Tuning a minibinder against a bacterial PH domain-containing protein

The target was a PH domain-containing protein from Sphingobacteriaceae, or possibly one domain of it. Its binding site combined a partly hydrophobic helical surface with neighbouring loops and several positively charged side chains.

Target sequence: MRANLTREDFEEWLFAMSEKLEEFTNFFEQETSKKLSYSPQSIDDVEEWLLVKFSSTEEILKAEHQYTLDLVSRYIGETFRENLRGKWDIDLEHEKDIYYHLPVVVADKGSRPIAPYPLITASVNKRGGSYIGAVLNHALRGGN

Starting minibinder, 63 residues: DAEELVRRFVRAMRENPDDPDFQDELIELAFMRLMQAGHPEAAEIKRELFEEMERGDFDGFLR

Computed backbone of the complex, before any changes:
């Protein structure tokens, strides 16, 4: 991730959202024969696929997987955004913020932002298959 | 610098002692940041953070 990411860069990232989401959901259906619906069940399906595709965090973070990681991040984040009625955001000003330069979904005033990238890497590292889904279910119950 | 970066994430983990899923997320974030900055010890630090999380002990990183 670049040290000089700008607001314009983030806005361009958002502008491509519909196109990138469609690309990923079409790819996923072709790959697995499962239609994605931006639901908790679809999160579980994507998580299962992630564990099949990537053996470790080090693997998914390779340059050759960055495009795929971006597509999955968009899908997971959009699923959170839709189910929690949140908004995409980014912190470009506070270099010491733990989510600095990462796209996040912010659901409620005062709630912790949800960053898809570390959810994906944590899921791949933990390899349980229900990590991301548990985070979503906790958030749906009004958890923090 | 790696030491300051890790201390920041450890502080966040300590502020959330009852949220192991968030602690997992924080360790992976710290790892990603160390990798982006080119720190060769990133994998070792990640391993140590998980070991200390399992024990509930971050003494090695709190300075």

The binder's second helix made most of the starting interface. It lay across the target's helical residues P118, L119, T121 and A122, met K126 and Y131 near one end, and reached T57 and L61 farther along. Target loops contributed K96, I98, Y99, Y100, L102 and R112.

Each mutant was made from the baseline, the best design so far, and replaced it only by ranking higher. The structures and binding effects described here, however plausible, were computed and not measured.

F31→H, in the second helix, ranked higher than the starting design and became the baseline. The phenylalanine had rested against target T57, E58 and L61, whereas histidine only grazed L61. Nearby, binder E28 lost its hydrogen bond to target T57 and met P118. A smaller, more polar ring may have suited this partly polar edge better, even with less direct contact.

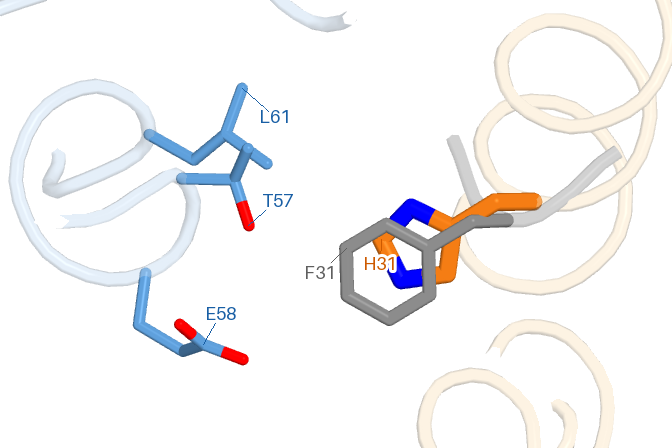
F31→H beside target T57, E58 and L61, with the old side chain in gray, the new one in orange and target residues in blue. Throughout, dashed lines are the polar contacts of just the one model drawn; the discussion ignores those that don't recur across predictions.

R33→V, also in the second helix, was predicted to impair binding. Arginine had hydrogen-bonded to the backbone of target I98 and Y100 and leaned against Y100. Valine, short and without a side-chain donor, made no lasting contact, so the loss probably reflected a missing tether to this loop.

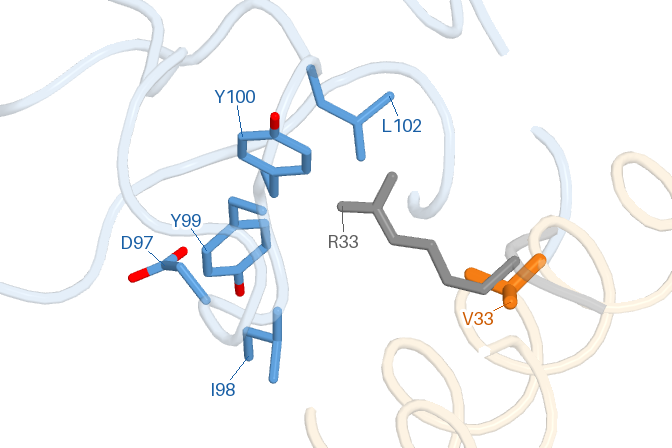
R33→V near target loop residues I98, Y99 and Y100.

L29→Y, in the middle of that helix, came out behind in the prediction. Leucine had fitted among target I98, Y99 and P118. Tyrosine kept P118 but exchanged the other two for L102 and Y117, suggesting that the larger ring could not occupy the same hydrophobic niche.

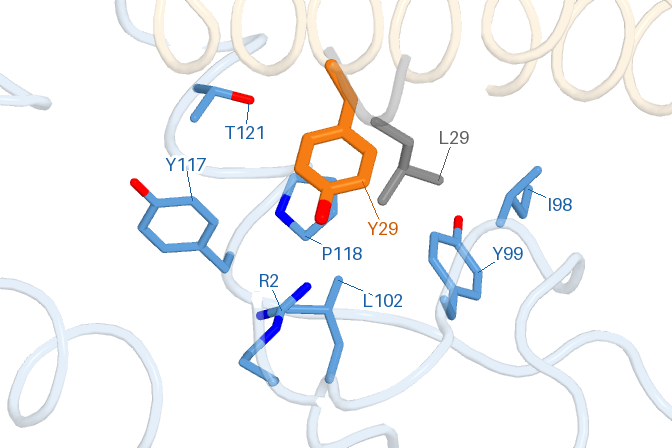
L29→Y among target I98, Y99, L102, Y117 and P118.

D21→Y, near the start of the second helix, gave a predicted loss. Tyrosine preserved the backbone hydrogen bond and packing with target Y131 and extended to A134, V135 and H138. Elsewhere, binder R8 lost a hydrogen bond to the backbone of target K96, and binder E25 left target Y99. The broader contact may have come at the price of shifting the binder.

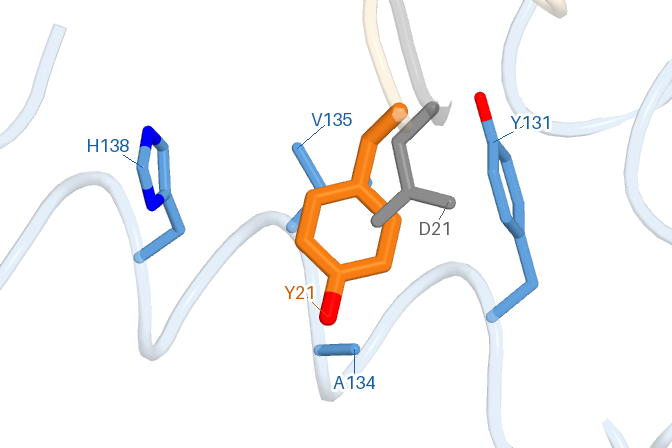
D21→Y alongside target Y131, A134, V135 and H138.

D19→G, in the loop between the first two helices, ranked lower. Aspartate had formed a salt bridge with target R112, and glycine offered no stable contact. Binder D18 picked up a bridge to the same arginine, but apparently this did not compensate. The placement of the charge may have mattered, or glycine may have loosened the loop.

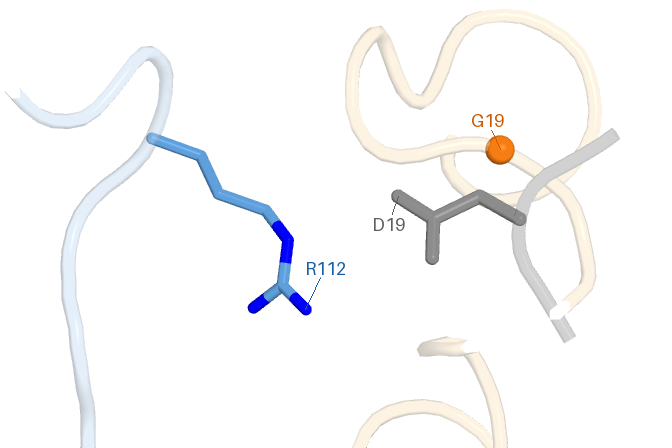
D19→G next to target R112.

F22→L, early in the second helix, was predicted to diminish binding sharply. Phenylalanine had touched both I98 and R112 of the target, while leucine reached only R112. A flat aromatic ring can lie against arginine's charged group in a way that leucine cannot, which may explain the cost of an otherwise conservative mutation.

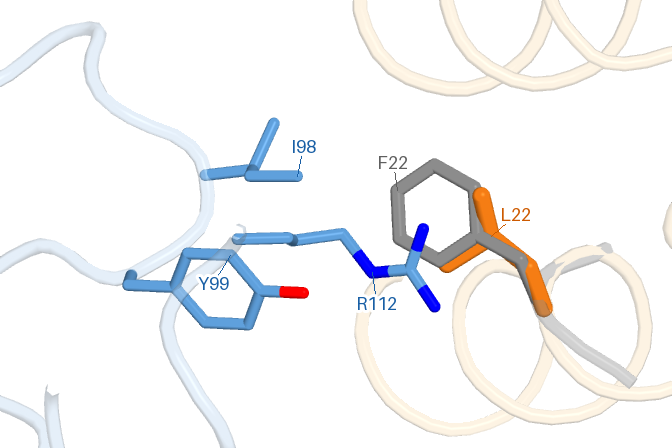
F22→L with target I98, Y99 and R112.

E28→G + A43→T, in the second and third helices, ranked about level with the baseline and was not kept. Glutamate had contacted target P118, T121 and A122, whereas glycine made just a backbone hydrogen bond to T121. Unlike the alanine it replaced, T43 engaged the target, hydrogen-bonding to E58, and binder H31 gained bonds to target T57 and E58. Gains and losses may have cancelled, but neither mutation was tried alone.

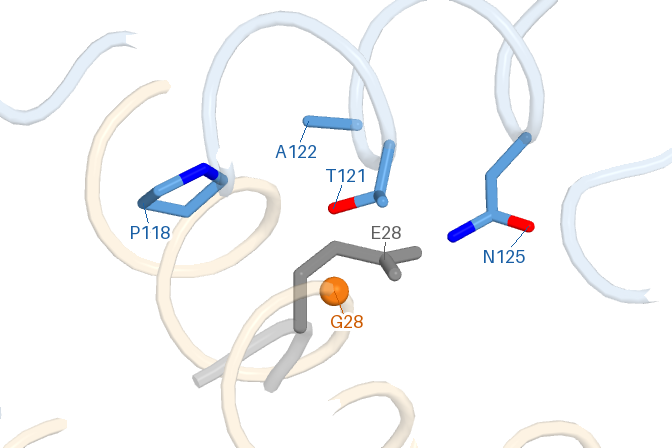
E28→G facing target P118, T121, A122 and N125.

N16→L, in the loop after the first helix, produced a large predicted loss. Asparagine had only brushed target R112 in the baseline, and leucine had no persistent partner. Binder F22 also left target I98, and binder E25 left target Y99. The direct contact hardly explained so large an effect; asparagine often supports turns and may have helped shape this loop.

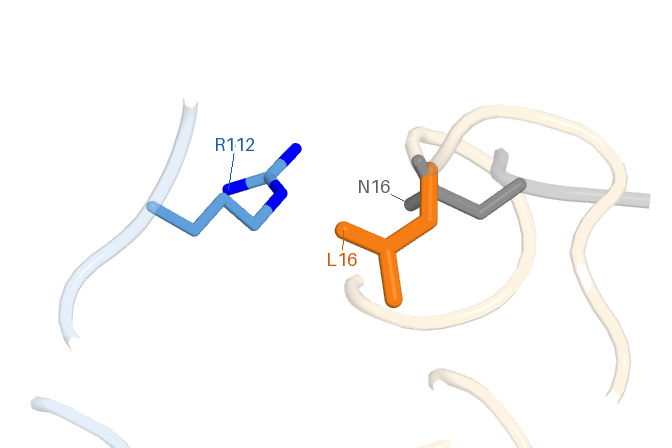
N16→L near target R112.

R33→K left the ranking essentially unchanged, so arginine stayed. Lysine retained the hydrogen bond to the backbone of target Y100 and lay against I98 instead of bonding to it. Set beside the valine result, this suggested that the position needed a long, positively charged donor, though not necessarily arginine.

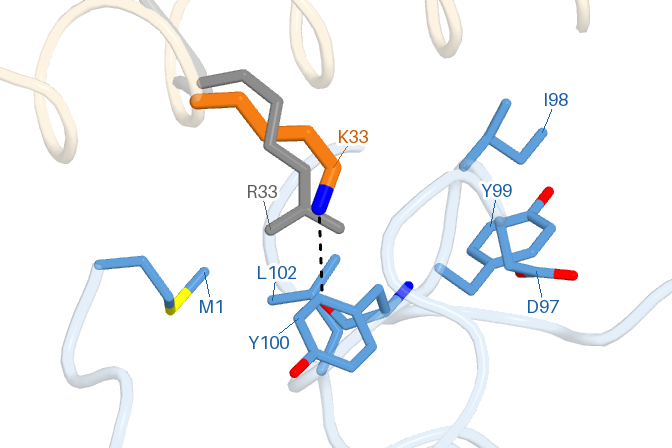
R33→K beside target I98, Y99, Y100 and L102.

E4→R + E25→G, in the first and second helices, came out roughly even in the prediction and was set aside. Arginine gave up the faint contact of binder E4 with target K96. At position 25, the hydrogen bond to target Y99 and packing against Y99 and P118 gave way to a backbone hydrogen bond with Y131. The glutamate there seemed dispensable, although one mutation could have masked the other.

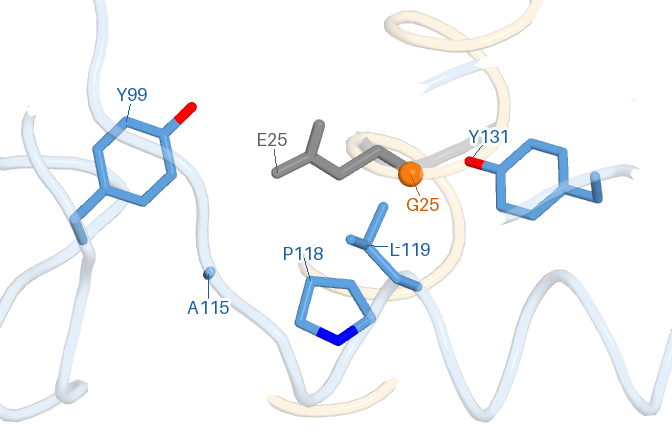
E25→G among target Y99, P118, L119 and Y131.

F22→Y + Q36→E, toward opposite ends of the second helix, was predicted to improve binding, and both mutations joined H31 in the baseline. Tyrosine stayed against target R112 but lost I98, while glutamate gave up the glutamine's contact with target M1. These contacts did not explain the gain, and neither mutation could be credited alone. Since leucine at position 22 had also lost I98, its poor showing more likely reflected the missing ring.

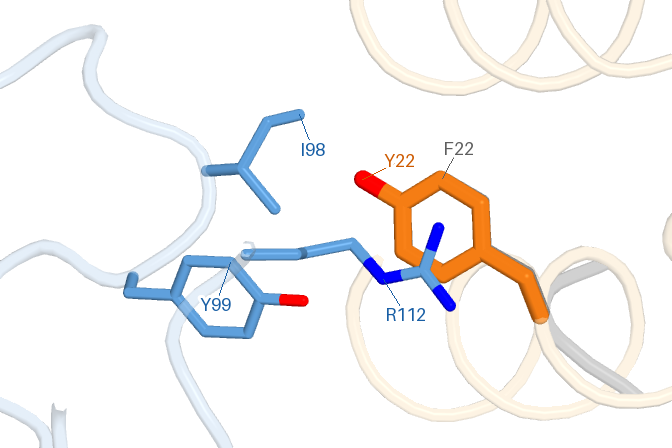
F22→Y beside target I98, Y99 and R112.

D21→L ranked lower than this new baseline. Like the tyrosine tried there, leucine kept the interactions with target Y131 and added A134 and V135, while binder E25 lost its packing against target Y99. Both replacements thus covered more hydrophobic surface yet fell behind. Aspartate may have helped by stabilizing the start of the helix or by complementing the site's positive charge.

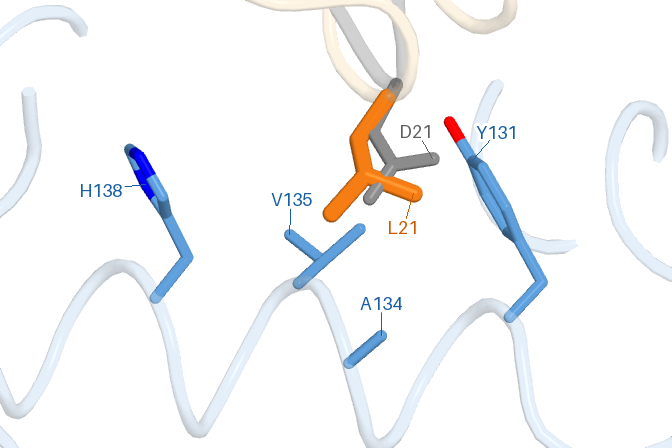
D21→L alongside target Y131, A134 and V135.

M32→I, later in the second helix, was predicted to diminish binding. Methionine had reached target L102 and Y117, whereas isoleucine met Y117 and T121. Binder E28 also moved from target P118 toward N125. The flexible, unbranched methionine probably reached a recess that the shorter, branched isoleucine could not.

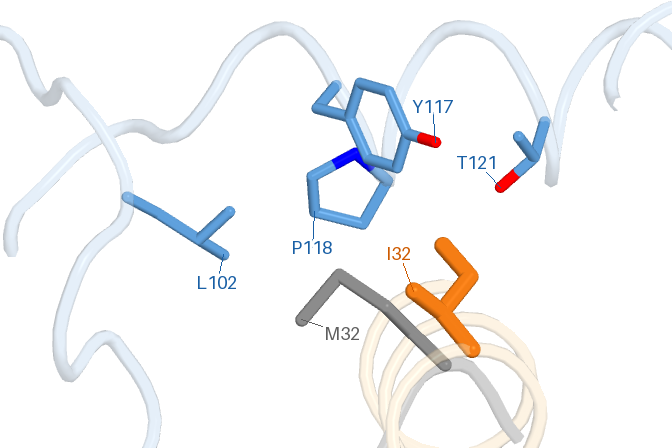
M32→I among target L102, Y117, P118 and T121.

E28→L + L29→K came out far behind in the prediction. In the baseline, E28 had hydrogen-bonded to target T121 and lain over P118 and A122, while L29 sat against Y99 and P118. The mutant could not be placed reliably on the target, so its contacts were unknown. A charge in the hydrophobic niche of position 29 was a plausible cause, though the pairing left that unresolved.

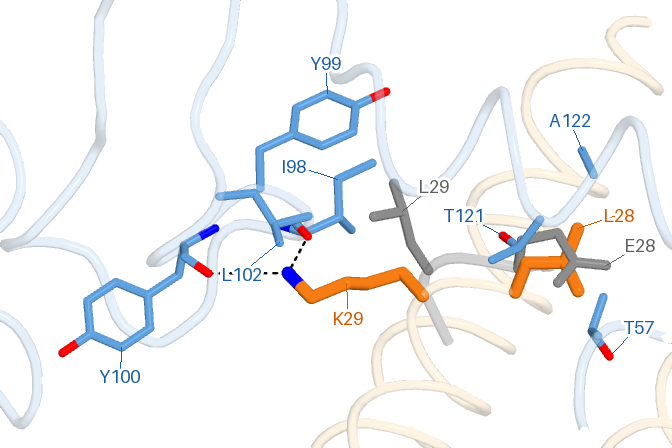
E28→L + L29→K with target I98, Y99, L102, T121 and A122.

N16→A + D24→W, in the loop and second helix, brought a predicted loss. Alanine dropped the light contact with target R112. Tryptophan lay against target N125 and K126, giving up aspartate's salt bridge to K126 and its contact with Y131. Binder D21 took over the bridge, but either the displaced charge or the altered loop could still have been costly.

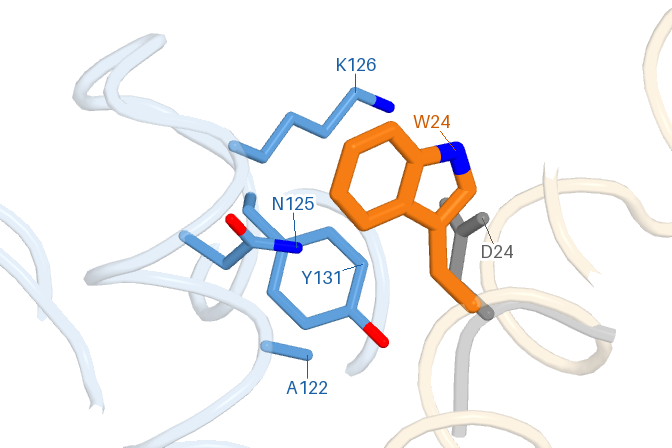
D24→W near target N125, K126 and Y131.

E25→Q was predicted to boost binding and entered the baseline. Glutamate had hydrogen-bonded to target Y99 and touched Y99 and P118; glutamine bonded to Y131 and settled against P118 and L119. Binder N16 also gained a hydrogen bond to target R112, and binder D21 reached target V135. A neutral amide is easier to bury than a carboxylate, which may have suited this largely nonpolar patch.

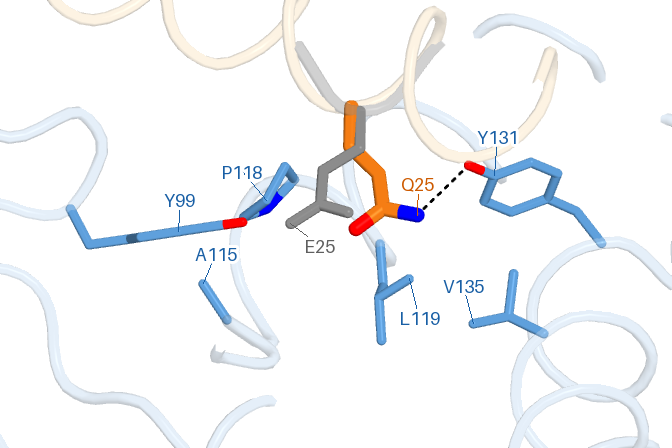
E25→Q among target Y99, P118, L119 and Y131.

That mutant was the best design overall. It carried F22→Y + E25→Q + F31→H + Q36→E, ranked far higher than the start and had a confidently predicted interface.

Final sequence: DAEELVRRFVRAMRENPDDPDYQDQLIELAHMRLMEAGHPEAAEIKRELFEEMERGDFDGFLR

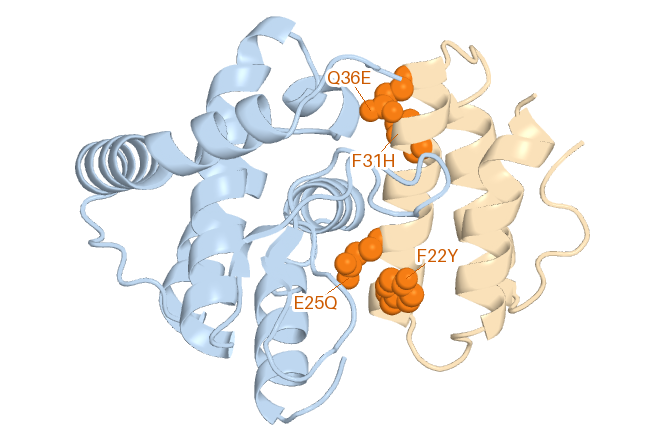
The final complex, with the target in pale blue, the binder in pale orange and side chains that differ from the start as orange spheres.

For this target, the predictions favored a helix with uncharged side chains over the hydrophobic centre of the site. Binder Q25 met target P118, L119 and Y131, binder L29 fitted against Y99 and P118, and the flexible binder M32 reached L102 and Y117. Around that centre, they favored an aromatic ring at position 22 against target R112 and a long positive donor, arginine or lysine, at 33 for the backbone of target Y100. They also favored keeping the binder's small polar N16, D19 and D21, with D19 paired to target R112, and histidine over phenylalanine at 31. Binder D24 and E28 held target K126 and T121 respectively, though neither was tested alone.

The predictions disfavored hydrophobic replacements at binder positions 16 and 21, glycine at 19, leucine at 22, a bulky ring or possibly a charge at 29, and short branched side chains at 32 and 33. Matching the local shape and polarity appeared to count for more than touching additional target surface.